Changing a minibinder against a putative pterin-4-alpha-carbinolamine dehydratase

The starting design was an 81-residue minibinder that laid a helix and a strand against its target, a putative pterin-4-alpha-carbinolamine dehydratase from Actinomycetes. All structures and outcomes here were computed, and none has been tested experimentally.

Target sequence: MSRLLDDEEIARQLRDLPGWERVEGHLVATYESPSFLEAVRLVEWVADEAEQMDHHPFVDIRMARTRWELWTHWRDGITQLDVELAHRIRQRAEATGARVTTAGDADDDGRRRGTPAPGPSTGPR

Starting binder: MKKKKKGYFRLLVRLMRDFIKKNLKDIDPDDLDIRLGPNGLSISPGGDSVSFEIKEEDDKTYLVIRIRKKGKEKVLKIELN

Predicted structure:
């Protein structure tokens, strides 16, 4: 039975997952593989792991990048299954030459139209 | 009761790979967006799309395939059990 992890446990576990972040109740990371076909191969391998765990990710593939999003939707949050799947994704990605990138990569590819309006920053706290 | 909803995510991934292998020479990867989740797969080459969705109705499981090309849509529904 998967239970929700509290904020301290998530923060602690993320220290062992470089490049993974918590975004509104989801664990998120992007990997860049050596090629598009290697990115596809990573997804195939992870699919086998997801089936064994009976726990499945969302993934977007664009070029050689895979953006992974993990959460336990029955719980609307993060459980140990999400963390375990993140570790399996990380281990396989690294073993096959992929490297983690920043989460904001979609804005950095230079393909966006429209400029976000600058706004006064209300500092996060 | 044992869960019988296995293998469908792997099926979606296989469909993704088969699409890629058949079409990679004709499609620029820069124009290809693929989205995969627990119950669906969407592949969007340019303005067209192909989607695969796992739907359960009345103890039966179906693969619903939607092909959208030039604004026209074709829908196929295949029983999986």
């Amino acid at each position: 039975m998967s239970r929700l992890l509290d904020d301290e446990e998530i923060a602690r576990q993320l220290r062992d997952l470089p490049g993974w972040e918590r975004v509104e109740g989801h664990l998120v990371a992007t990997y860049e593989s050596p090629s598009f076909l290697e990115a596809v191969r990573l997804v195939e391998w992870v699919a086998d792991e997801a089936e064994q765990m009976d726990h499945h990710p969302f993934v977007d593939i664009r070029m050689a990048r895979t953006r992974w999003e993990l959460w336990t939707h029955w719980r609307d949050g993060i459980t140990q299954l999400d963390v375990e799947l993140a570790h399996r994704i990380r281990q396989r990605a690294e073993a096959t030459g992929a490297r983690v990138t920043t989460a904001g990569d979609a804005d950095d590819d230079g393909r966006r139209r429209g400029t976000p309006a600058p706004g006064p920053s209300t500092g996060p706290r | 009761m044992k869960k019988k909803k296995k293998g469908y995510f792997r099926l979606l991934v296989r469909l993704m790979r088969d699409f890629i292998k058949k079409n990679l020479k004709d499609i620029d990867p820069d124009d290809l967006d693929i989205r995969l989740g627990p119950n669906g797969l969407s592949i969007s080459p340019g303005g067209d799309s192909v989607s695969f969705e796992i739907k359960e109705e009345d103890d039966k499981t179906y693969l619903v395939i939607r092909i959208r090309k030039k604004g026209k849509e074709k829908v196929l529904k295949i029983e999986l059990n």

Along the binder's first helix, F9 rested against target A47, H56 and P57, while V13, M16 and I20 covered a largely nonpolar stretch from target A47 to F36. Binder R10 and R17 formed salt bridges with target D48 and E44. In the binder's first strand, I34 and L36 made backbone hydrogen bonds with target I61 and V59, while D33 and R35 paired with target R62 and D60.

Each trial made replacements in the best binder so far, called the reference, and was compared with it.

1. P29->L was predicted to bind better. In this binder loop, proline had only grazed target M63, whereas leucine reached target F36. Covering that aromatic ring with a nonpolar side chain probably outweighed the loosening of binder M16 from target I61. This design became the reference.

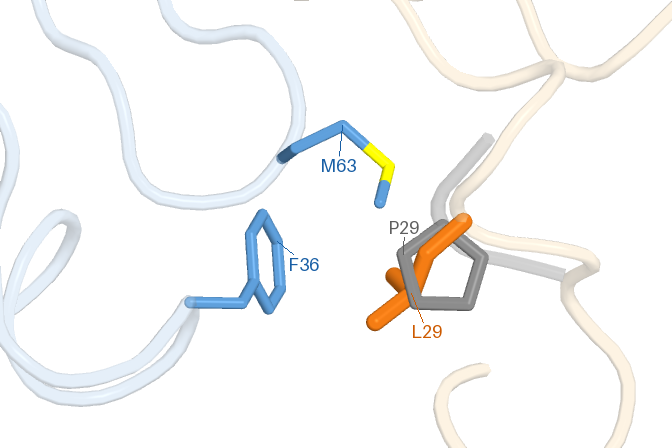
P29->L with target F36 and M63; in close-ups the old side chain is gray, the new one orange and the target's residues blue. These views use one predicted model apiece and draw its polar contacts as dashes; the text follows the consensus of the predictions, so the two can differ.

2. With F9->I, I34->L and L36->Y, predicted affinity was far lower. The binder had no reliable placement, leaving no new contacts to interpret. All the replacements kept some hydrophobic character, but they reshaped the helix's contact with target H56 and P57 and the strand's fit against target V59 and I61 at once. The reference stayed.

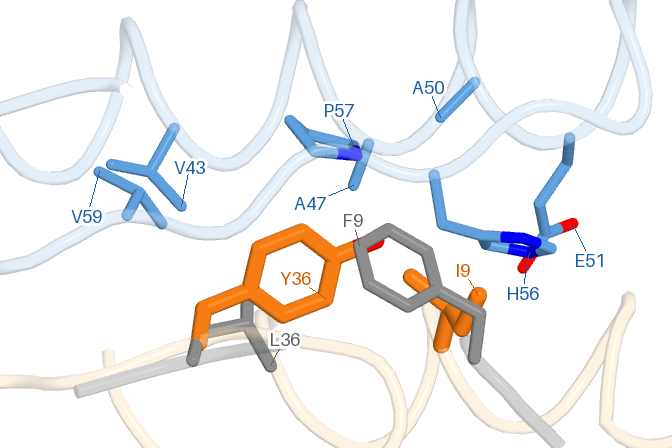
F9->I and L36->Y among target V43, A47, H56, P57 and V59.

3. L29->D, L32->F and G37->N scored below the reference and were dropped. Binder positions 29 and 32 still touched target F36, and the asparagine leaned on target F58, but the binder shifted and its D30 lost a backbone hydrogen bond to target R62. A carboxylate beside a nonpolar ring may have contributed.

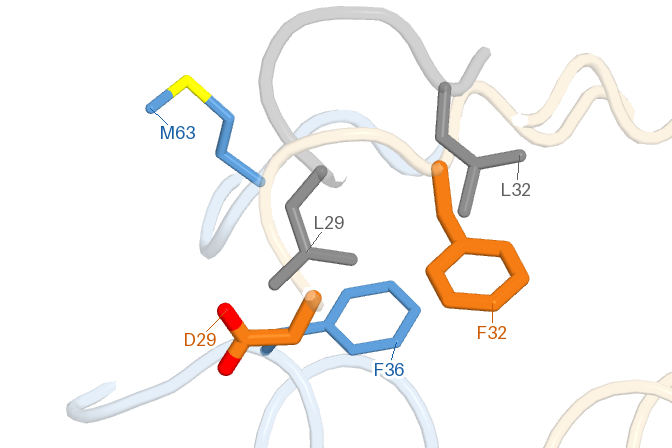
L32->F and L29->D near target F36 and M63.

4. The combination of I20->V, D33->E and L36->F was predicted to bind much more weakly. The shorter valine lost target V40. The glutamate kept the salt bridge to target R62 but approached the like charge of target D60. The phenylalanine gained target V43, evidently too little to compensate, and nothing was kept.

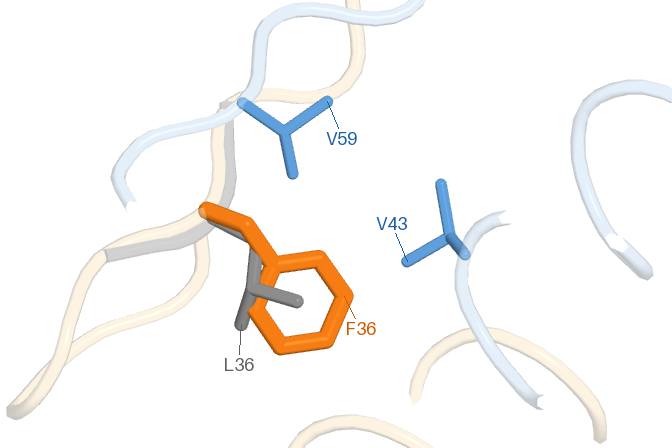
L36->F beside target V43 and V59.

5. K2->R, L32->Y and I34->E were far inferior by the score and were discarded. No dependable pose emerged. Binder K2 had made no steady contact, so suspicion fell on the strand, where polar groups replaced leucine against target F36 and isoleucine against target I61.

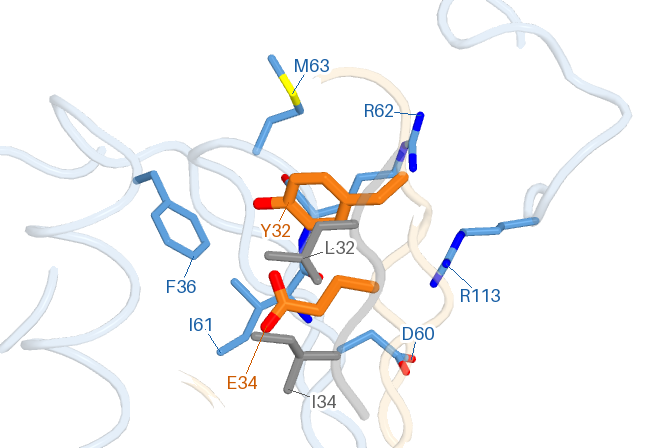
I34->E and L32->Y, laid onto the earlier pose, near target F36, D60, I61 and R62.

6. F9->A, R10->H and P38->I scored far below the reference, which stayed. Alanine gave up the ring's contacts with target A47 and P57. Histidine offered target D48 a hydrogen bond in place of a salt bridge, and isoleucine kept target H56 but lost F58. The binder moved, probably because this end had lost much of its support.

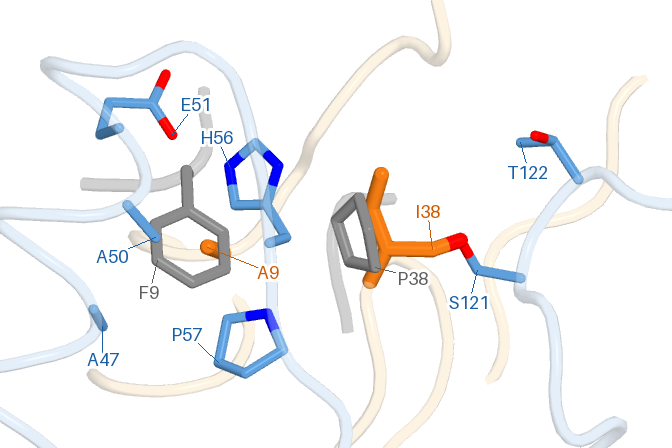
F9->A and P38->I with target A47, E51, H56 and P57.

7. For L32->R, D33->Y and L36->M, predicted affinity was much lower, and the variant was set aside. Arginine left target F36, tyrosine traded the salt bridge with target R62 for a hydrogen bond to D60, and methionine kept only the backbone bond to target V59. The pose shifted, with nonpolar contact lost at both ends of the strand.

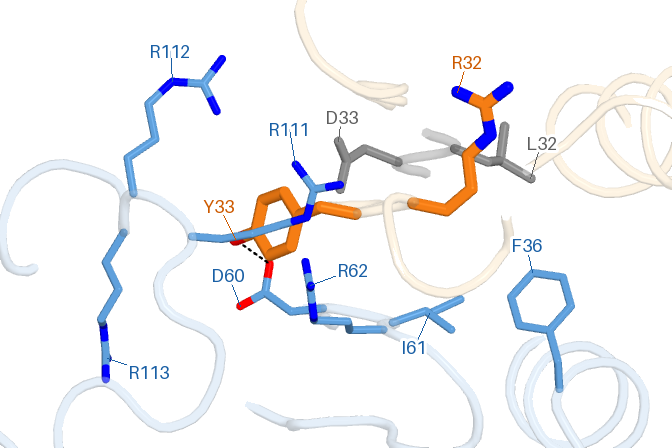
D33->Y and L32->R near target F36, D60, I61 and R62.

8. K4->S, F9->Y and L29->V scored about level with the reference and were not adopted. Tyrosine preserved the ring's contacts and added a hydrogen bond to the backbone of target P57. Valine still reached target F36, although binder L24 no longer did, and serine remained peripheral. Keeping an aromatic ring at 9 and a nonpolar group at 29 appeared sufficient.

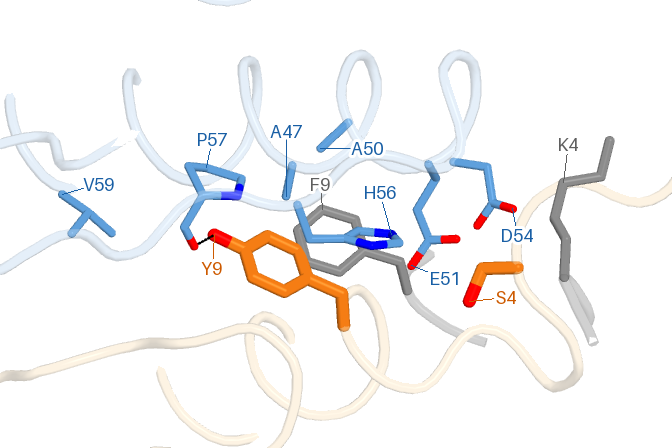
F9->Y and K4->S around target A47, E51, D54, H56 and P57.

9. F9->R, on its own, was predicted to bind worse. Arginine kept target H56 but lost A47 and P57. The binder shifted, and its G7 lost a backbone hydrogen bond to target E51. Despite the acids nearby, this site seemed to prefer a flat ring to a flexible cation, so phenylalanine stayed.

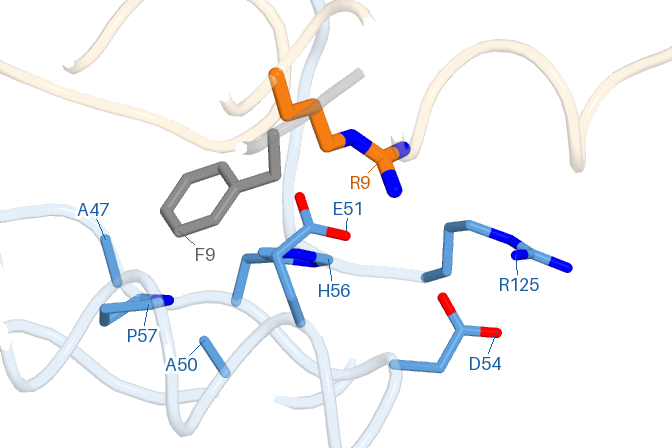
F9->R among target A47, E51, D54, H56 and P57.

10. D30->S left predicted affinity about unchanged and was not carried forward. Serine lost contact with target M63 but kept the hydrogen bond to target R62, which came from this loop's backbone. The bond between binder G7 and target E51 also vanished, suggesting that it was not essential.

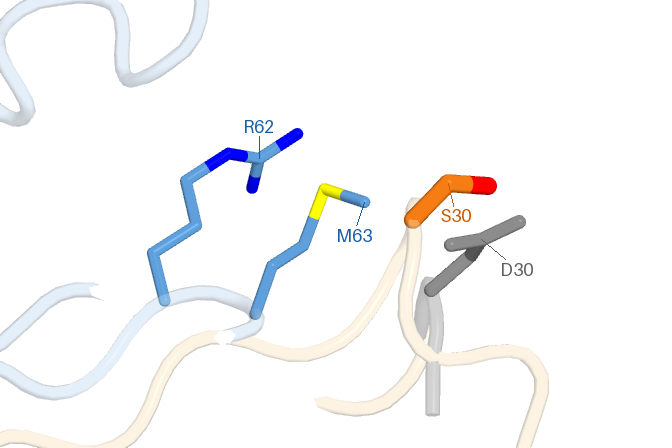
D30->S beside target R62 and M63.

11. K4->E, G7->L and R10->Q roughly tied with the reference, which remained. Glutamate made no steady contact, and leucine only brushed target E51, without glycine's backbone bond. Glutamine lay against that same residue but gave up the salt bridge to target D48. Even with a shifted pose, these polar links seemed dispensable.

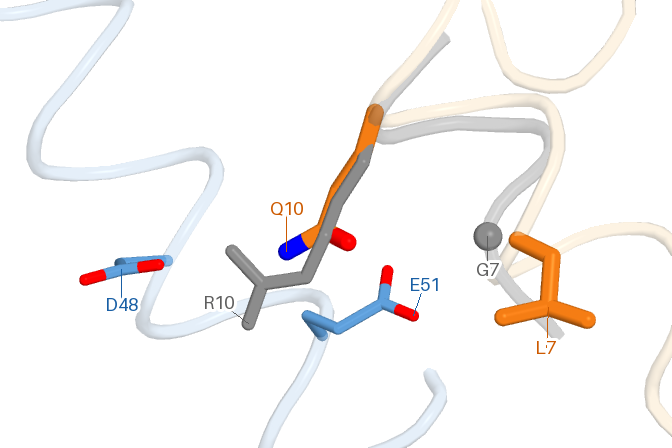
R10->Q and G7->L with target D48 and E51.

12. M16->W, L32->M and R35->K were predicted to bind far worse and were dropped. Tryptophan reached target F36, V40, V43 and I61, but binder I20 lost target V40, and binder L24 lost target F36 and L37. The bulky ring may have propped the helix away. Methionine hardly met target F36, and lysine kept only the salt bridge to target D60.

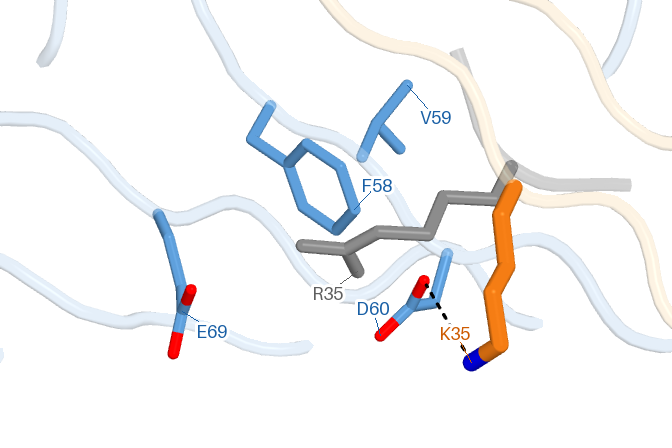
R35->K near target F58, V59, D60 and E69.

13. With I34->K alone, the design scored far below the reference. It could not be placed with confidence. Isoleucine had lain against target I61 at the heart of the strand pairing, and a charged side chain presumably suited neither that nonpolar neighbour nor the strand as well. Isoleucine was retained.

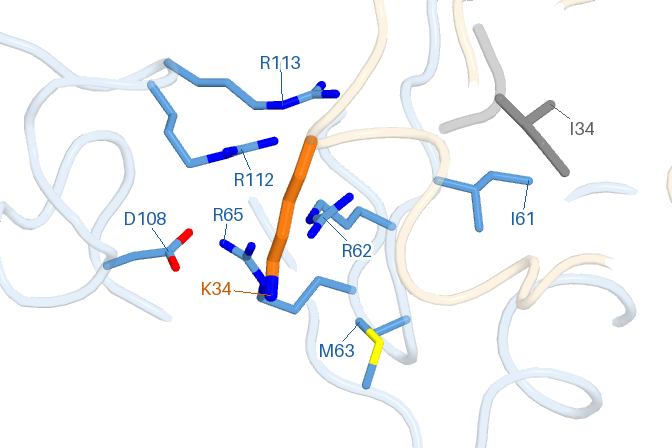
I34->K, laid onto the earlier pose, near target I61, R62 and M63.

14. L29->D, D33->Y and P38->S were inferior by the score, so the reference held. Aspartate again sat against the nonpolar target F36. Tyrosine touched target R62 without a salt bridge, and serine lost target F58. The binder shifted, and no single replacement could be blamed.

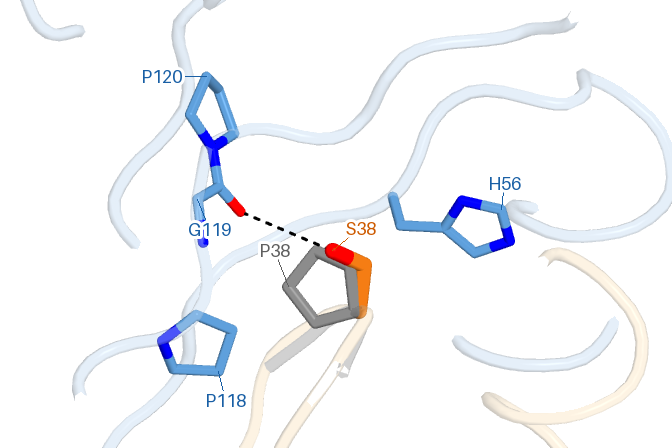
P38->S near target H56, with the old binder laid onto the new pose.

15. Predicted affinity was lower with K4->I, L29->G and R35->Y, and none was kept. Isoleucine found no steady partner. Glycine could not reach target F36, and binder L24 lost it too as the pose moved. Tyrosine touched target D60 but forfeited arginine's salt bridges to target D60 and E69.

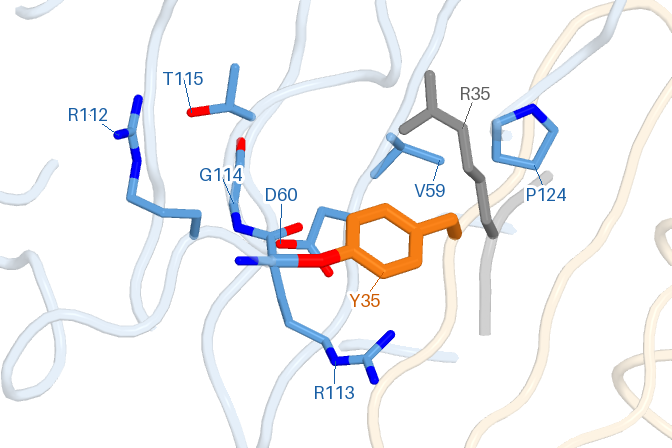
R35->Y beside target V59 and D60.

16. R17->Y, D30->Y and L36->F were predicted to bind much more weakly and were discarded. The helix lost contact with target E44, and the loop lost its backbone bond to target R62. Phenylalanine maintained the pairing with target V59, but the binder shifted, perhaps to accommodate the added rings.

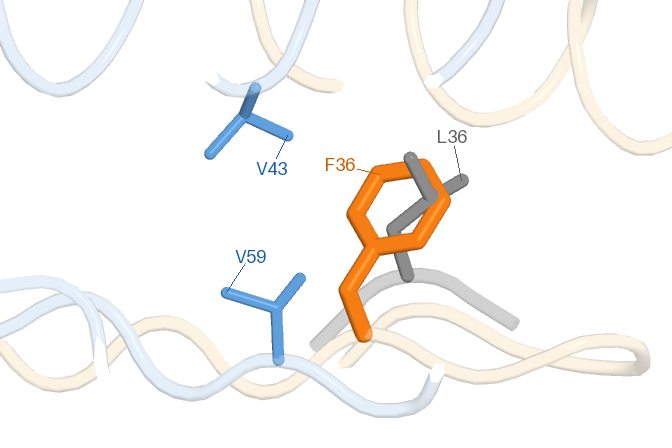
L36->F with target V43 and V59.

17. I20->V, L24->I and R35->K scored about the same as the reference, which was retained. Both helix positions kept target F36 while losing V40 and L37, respectively, and lysine still paired with target D60. This tolerance suggested that I20->V and R35->K had not been the main liabilities in trials 4 and 12.

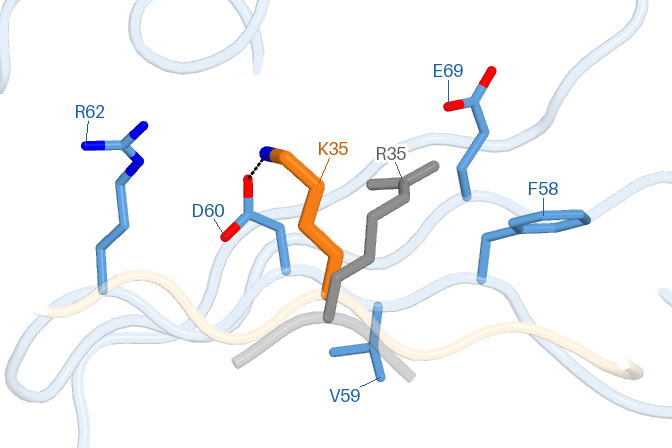
R35->K among target F58, D60, R62 and E69.

18. K4->Q, R10->L and D33->H were predicted to bind more tightly. Glutamine made no steady contact. Leucine gave up the salt bridge to target D48 but lay against target A47 and E51. Histidine, able to donate and accept hydrogen bonds, linked to both target D60 and R62. Either change could have helped, and neither was tested alone. This design became the reference.

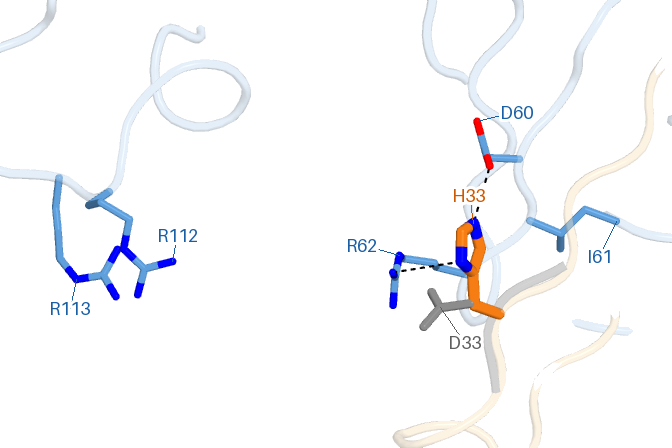
D33->H with target D60, I61 and R62.

19. K5->A made no appreciable difference to predicted affinity. Neither side chain had a steady target contact from this loop near the binder's N-terminus, which probably explains the indifference. The reference stayed.

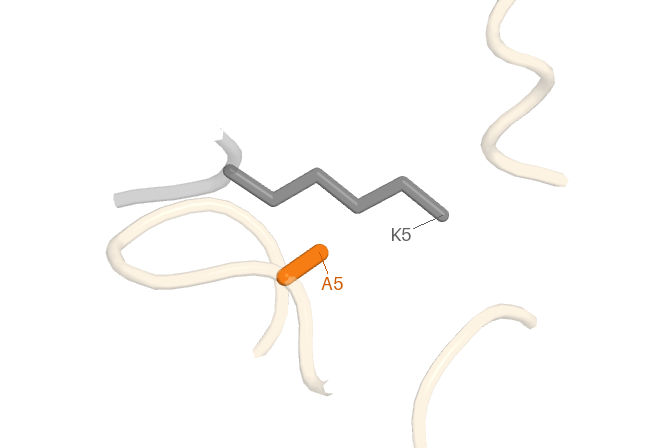
K5->A, with no target residue close enough to be drawn.

The best design overall came from trial 18 and carried K4->Q, R10->L, P29->L and D33->H. It was predicted to bind better than the start, with a confidently modelled interface.

Final binder: MKKQKKGYFLLLVRLMRDFIKKNLKDIDLDDLHIRLGPNGLSISPGGDSVSFEIKEEDDKTYLVIRIRKKGKEKVLKIELN

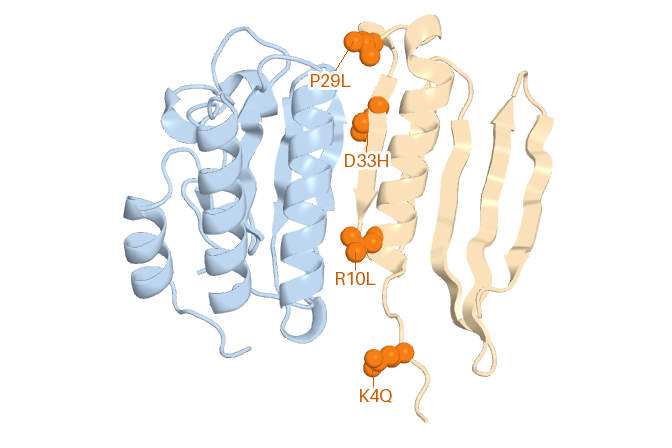
The final complex, with the target pale blue, the binder pale orange and side chains that differ from the start as orange spheres.

For this target, the predictions favored a nonpolar helix face beside a strand paired with target V59 and I61. Binder I34 and L36 were best left alone: every variant changing either scored far lower, although only I34->K was tested singly. Binder position 9 favored an aromatic ring, phenylalanine or tyrosine, against target A47, H56 and P57. Target F36 was best covered by aliphatic side chains at binder positions 20, 24, 29 and 32.

Among the polar contacts, the predictions favored a positive charge at binder position 35, facing target D60, and the best design had histidine at 33, between target D60 and R62. Binder position 10 did not need its salt bridge and accepted leucine. The changes to avoid were charge at binder positions 9 and 34 and, on the weaker evidence of combined replacements, charge at 29 or 32 and extra bulk at 16 or 36.